Varying a nanobody against a clostridial cation transporter

The target was a cation transporter from Clostridia, or possibly one domain of it. The site consisted mainly of a helix and a neighboring strand.

Target sequence: MLKKIVISKLMKIKVAHSIPGRIRFKVSSLKDIPEEYMIYEKYLHQALKKLNGIESIDVNRVTGSILITYDIKKVYEEKILNWIEVIKEIGLRNLDLIEKYGESNTEYVVDTIEQQLDEAIKKLA

Starting nanobody, numbered sequentially along the chain: QLQLVESGGGLVQAGGSMRLSCAASRNDGIISMGWHRQAPGKQRELVAKIIGSIEIYADSVKGRFTISRDNTKNTVYLQMNSLKVEDTAVYYCAAYLSSSRSYYWGQGTQVTVSS

Modelled complex:
Amino acid sequence: MLKKIVISKLMKIKVAHSIPGRIRFKVSSLKDIPEEYMIYEKYLHQALKKLNGIESIDVNRVTGSILITYDIKKVYEEKILNWIEVIKEIGLRNLDLIEKYGESNTEYVVDTIEQQLDEAIKKLA
Amino acid sequence: QLQLVESGGGLVQAGGSMRLSCAASRNDGIISMGWHRQAPGKQRELVAKIIGSIEIYADSVKGRFTISRDNTKNTVYLQMNSLKVEDTAVYYCAAYLSSSRSYYWGQGTQVTVSS
């Protein structure tokens, strides 16, 4: 139940502000993520950073926002948004895996998803 | 290449609703689709765009306008509710194509909101 709620909330991503070099996302209920899933924040950083040009990622659970900064010489807004959508799609494809093993065998979940992300970044337009 | 055909503009009273449509001649390689508008004497501004399930709205239209995309028809829609006189503008469909890293634009459709 809580696992499905967390995953569902992460799938409702809205752009609050975007200017060259900075994109702020509103992700409702970031503060509602159970503590056993907070380890996944570093893997979100790893996933985003697979795209060359991402500089920083700042997660604010109080406001429910994620701030991404990037090098405008290396990457453009539409590519970042496309990558985020790909990450979301991979997360959706693995909902059952995350529900079953996300707490009990985090390494297995991460390894499986990371393999899919590595394949996907090679095809990213 | 890529052609964008807008429809749905016209005259509407303030408080009314209007739906714009934009059909793309192809579907592959389009990263995002959306709408920009240009009022007389102003620069063209983003109204809304959609990439996958991610929606972006200008602050001036949040809560009143809804963008959606039908991938089976290569079509993007803009539902405009609670229209205001300041929404009067030419509305342009836009698509961002990954291969060219650039926007393609439709011819525009006039939306006029009368008080």

Every structure and outcome here was computed by a model, not measured in an assay.

The target helix presented acidic E77, E78 and E85 alongside hydrophobic L81 and I84, with Y76 on an adjoining loop and V15 on the strand. The nanobody engaged this surface through its three binding loops, CDR1 to CDR3, and its K49 formed salt bridges with target E77 and E78. Each trial mutated the incumbent, the best design so far, and was judged against it.

Trial 1 made I54H in CDR2, where isoleucine rested against target I84. Predicted affinity fell. The model could not place the variant reliably, but polar histidine may have been a poor partner for a hydrocarbon side chain.

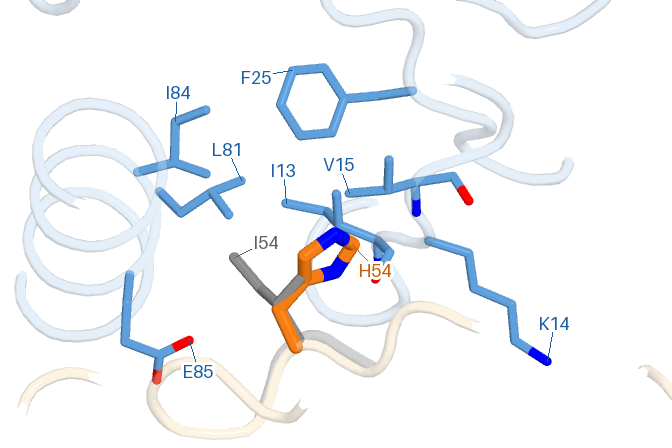
I54H overlaid on the earlier pose near target L81 and I84, with the old side chain gray, the new one orange and target residues blue. Only one of the repeated predictions is pictured each time, with dashes for its possible hydrogen bonds; a bond that most other predictions lack is treated as absent in the text.

Trial 2, R101V, replaced a CDR3 arginine that lay against target Y76. Per the model, binding moved downward, and no dependable structure emerged. Arginine can lay its long chain and charged tip along an aromatic ring, which short valine probably could not imitate.

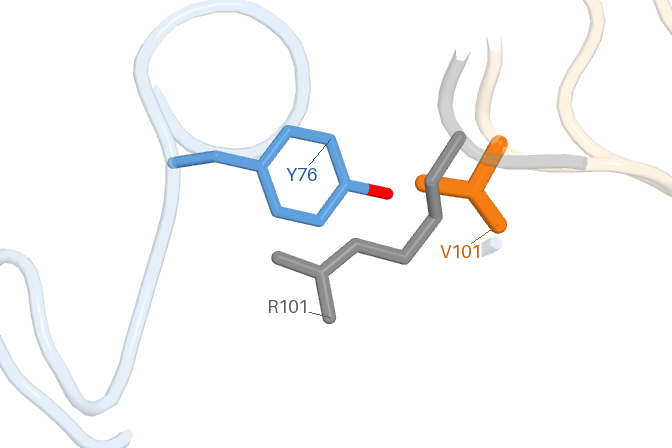
R101V overlaid on the earlier pose beside target Y76.

Trial 3 returned to the isoleucine touching target I84, with I54L. This likely made a looser binder, and its placement was uncertain. Leucine is similarly hydrophobic but branches one carbon farther out, which suggested that shape mattered here.

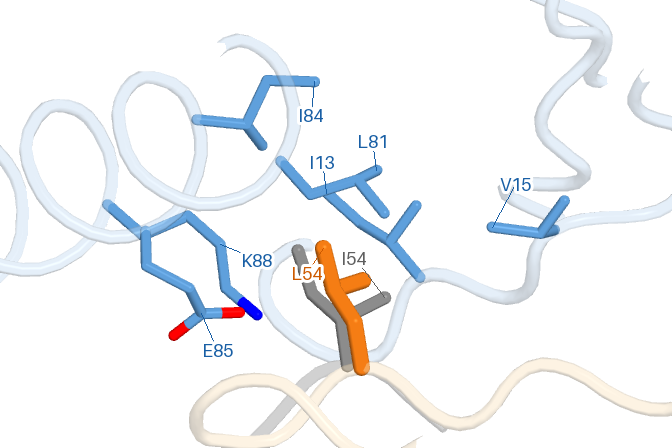
I54L near target V15, L81 and I84.

In trial 4, R101Y exchanged the arginine on target Y76 for an aromatic ring. Affinity was expected to fall. No trustworthy contacts were available, but tyrosine, like valine, may have lacked the needed charge or flexibility.

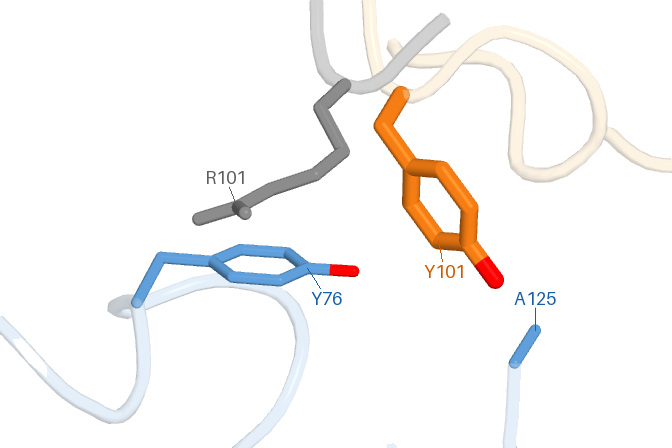
R101Y overlaid on the earlier pose near target Y76 and A125.

Trial 5, I54R, put a charged side chain where isoleucine met target I84. Computed affinity dropped. The binding arrangement was unresolved, though burying a charge among hydrophobic residues would plausibly be costly.

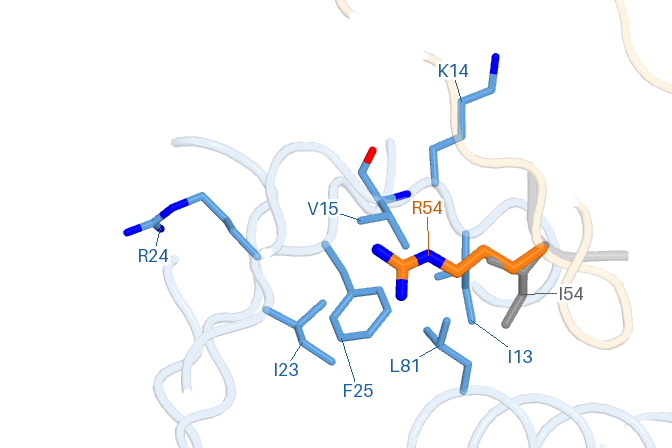
I54R overlaid on the earlier pose near target V15, F25 and L81.

Trial 6 made S32K in CDR1, where serine only grazed target E78. Modelled binding weakened, with no clear docking position. Lysine might seem a natural partner for glutamate, but there may have been too little room for it.

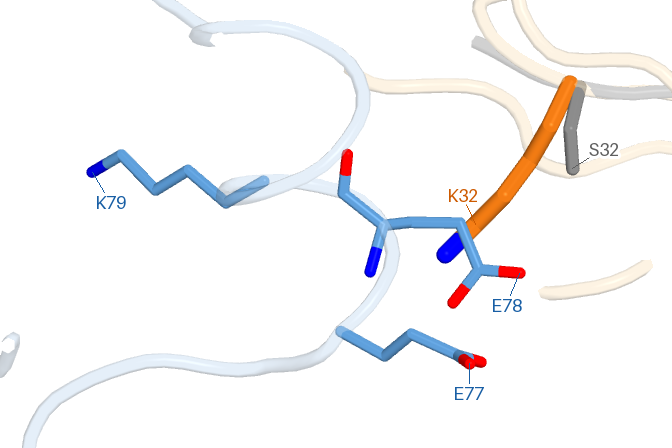
S32K overlaid on the earlier pose beside target E77, E78 and K79.

Trial 7, S98W, enlarged a CDR3 serine that touched target A125. The prediction was a looser binder that could not be positioned with confidence, perhaps because tryptophan crowded the loop. The starting design remained the incumbent.

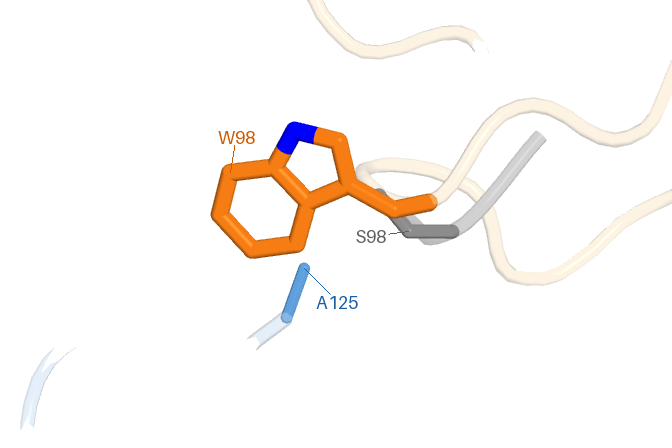
S98W overlaid on the earlier pose beside target A125.

Trial 8, Y96F, removed the hydroxyl from a CDR3 tyrosine lying against target Y76 and E78. Affinity was expected to rise, and this variant became the incumbent. Phenylalanine kept both contacts, so they did not explain the gain. Possibly the hydroxyl had been partly buried without a good hydrogen-bond partner.

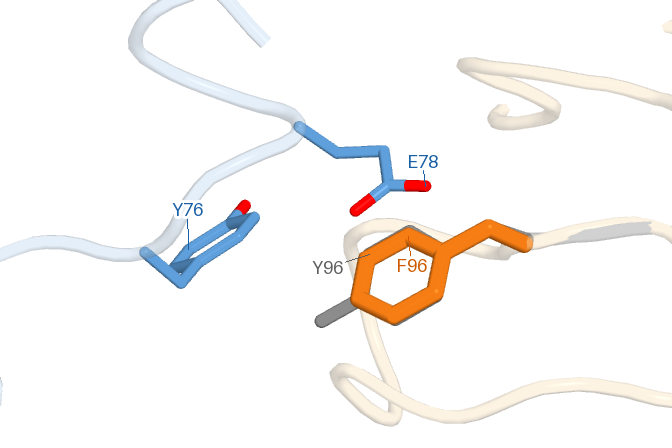
Y96F beside target Y76 and E78.

Trial 9 made S53N in CDR2. The serine hydrogen-bonded to target E85 and K88, and its backbone also bonded to E85. Predicted affinity fell sharply. The new contacts were uncertain, but larger asparagine probably could not reproduce that close geometry.

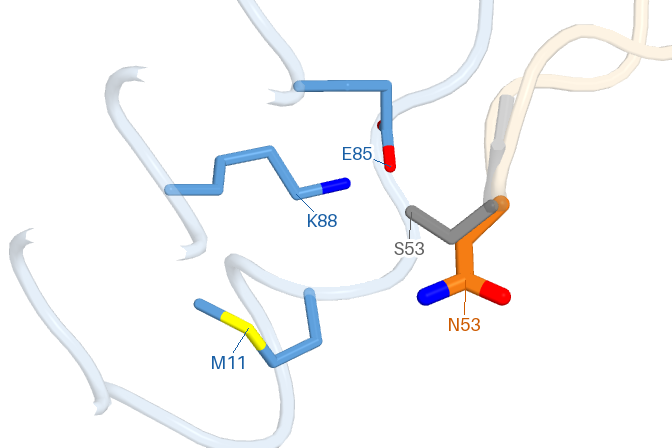
S53N near target E85 and K88.

Trial 10, Y103H, replaced a CDR3 tyrosine that hydrogen-bonded to target E78. Per the model, binding moved far downward, leaving no credible pose. Histidine may have been too short to reach the glutamate or to support the loop as tyrosine did.

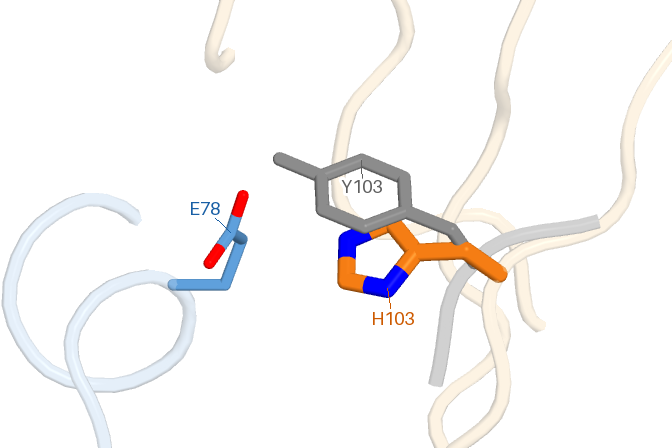
Y103H overlaid on the earlier pose beside target E78.

Trial 11 combined I31R/R101Q, changing a CDR1 isoleucine that touched target E78 and N82 and the arginine on target Y76. The pair likely made a much looser binder. There was no reliable structure to inspect, and the loss could not be assigned to either mutation alone.

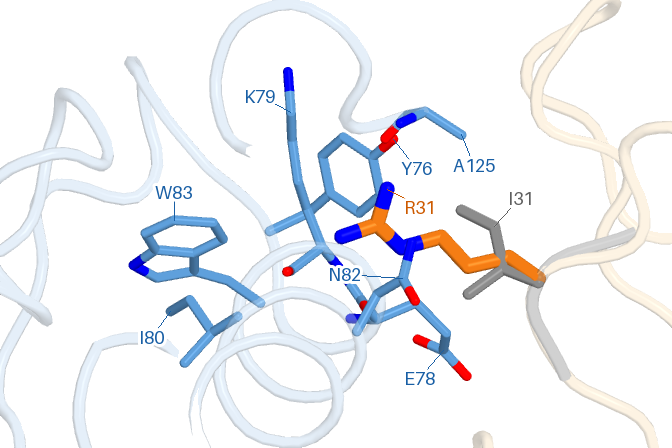
I31R overlaid on the earlier pose near target E78 and N82.

Trial 12, S98Y, revisited the serine next to target A125. Affinity was expected to decline. Yet tyrosine touched target K79, L124 and A125, hydrogen-bonding to K79 and to the backbones of the other two. These added contacts did not explain the loss. As with tryptophan, accommodating a large ring may have cost more than it returned.

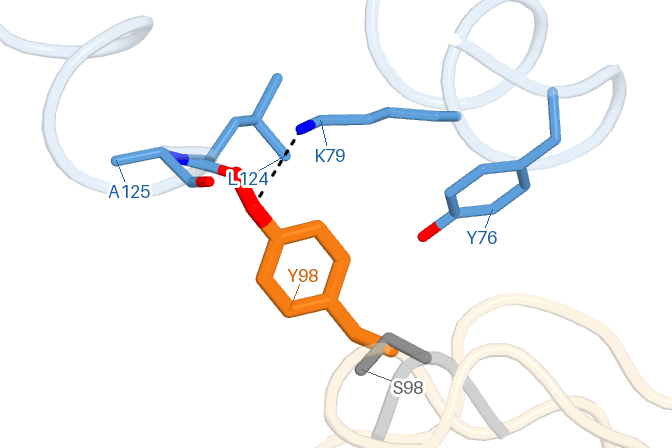
S98Y near target K79, L124 and A125.

Trial 13 made I54P, at an isoleucine that touched both target L81 and I84 in the incumbent. Computed affinity fell steeply, and the model settled on no convincing arrangement. Proline probably sacrificed isoleucine's fit while also constraining the CDR2 backbone.

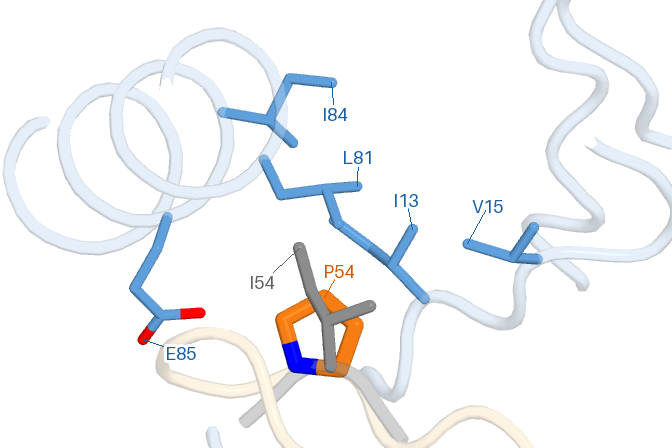
I54P overlaid on the earlier pose near target L81 and I84.

Trial 14, S53R/R101N, replaced the serine bonded to target E85 and K88 and the arginine against target Y76. Modelled binding dropped a long way, with the placement left in doubt. Both positions had resisted other single mutations, so either could have contributed. The Y96F design stayed the incumbent.

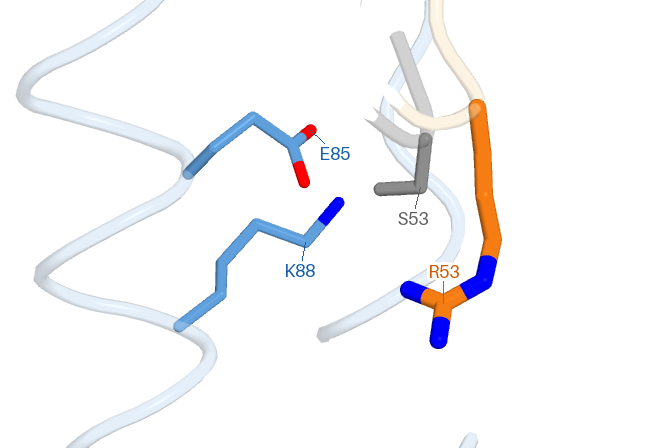
S53R beside target E85 and K88.

Trial 15 paired I56T/F96W. The CDR2 isoleucine touched target V15, and the phenylalanine lay against target Y76 and E78. Together the mutations likely made a tighter binder, and both were carried forward. Each new residue kept its predecessor's partners. Elsewhere, nanobody E55 gained a backbone-to-backbone hydrogen bond with target V15, while nanobody Y103 lost its bond to target E78. Threonine may have favored strand pairing, or the broader ring may have packed better, but neither effect was isolated.

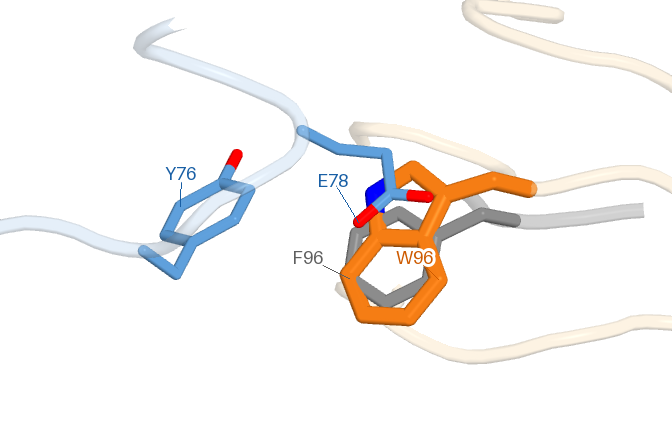
F96W beside target Y76 and E78.

Trial 16, T56Q, lengthened the side chain resting on target V15. Affinity was expected to hold about steady, so the incumbent kept threonine. Glutamine also touched V15, suggesting that this contact tolerated more than one shape.

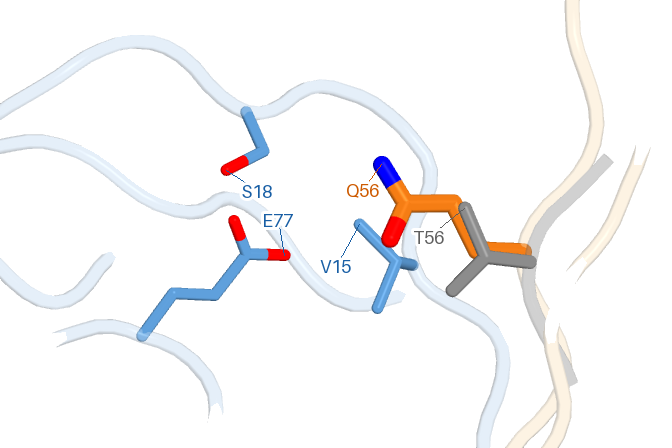
T56Q near target V15, S18 and E77.

Trial 17, I51V, trimmed one carbon from a CDR2 isoleucine that contacted target L81. Predicted affinity rose, and the mutation was kept. Valine touched both target L81 and N82, and nanobody S32 gained a hydrogen bond to target E78. The smaller side chain may have let the loops settle closer to the helix.

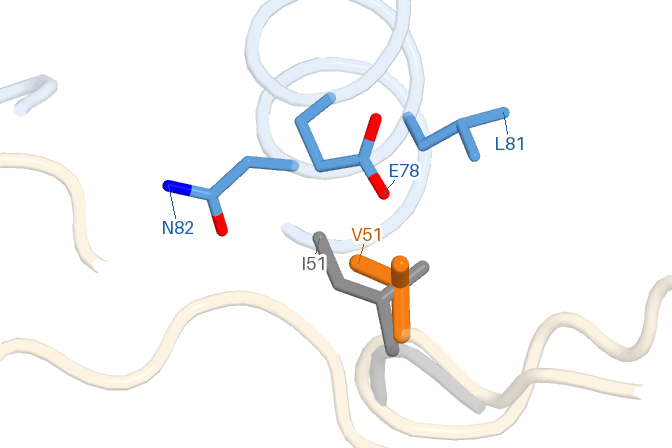
I51V near target E78, L81 and N82.

The best design overall carried I51V/I56T/Y96W relative to the start. Its predicted binding was far better, and its interface was modelled with confidence.

Final sequence: QLQLVESGGGLVQAGGSMRLSCAASRNDGIISMGWHRQAPGKQRELVAKIVGSIETYADSVKGRFTISRDNTKNTVYLQMNSLKVEDTAVYYCAAWLSSSRSYYWGQGTQVTVSS

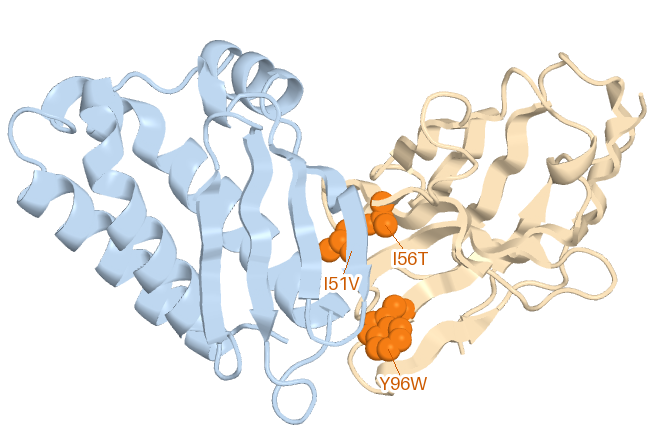
The whole final complex, with the target pale blue, the nanobody pale orange and side chains that differ from the start as orange spheres.

Against this target, the predictions favored a closely fitted CDR2 with branched hydrophobic residues on the helix: valine at 51 against target L81 and N82, and isoleucine at 54 against target I13, L81, I84 and E85. Around them, nanobody K49 paired with target E77 and E78, and a small serine at 53 bonded to target E85 and K88. Nanobody E55 formed a salt bridge with target K12 and backbone bonds with target I13 and V15, while position 56 accepted threonine or glutamine.

In the other loops, the predictions favored an aromatic ring without a hydroxyl at 96 against target Y76 and E78, arginine at 101 against Y76, and isoleucine at 31 and serine at 32 beside E78. Tyrosine was preferred to histidine at 103, although its hydrogen bond did not persist. They argued against larger side chains at 32, 53 and 98, even where contacts were added, and against every replacement tried at 54, including leucine.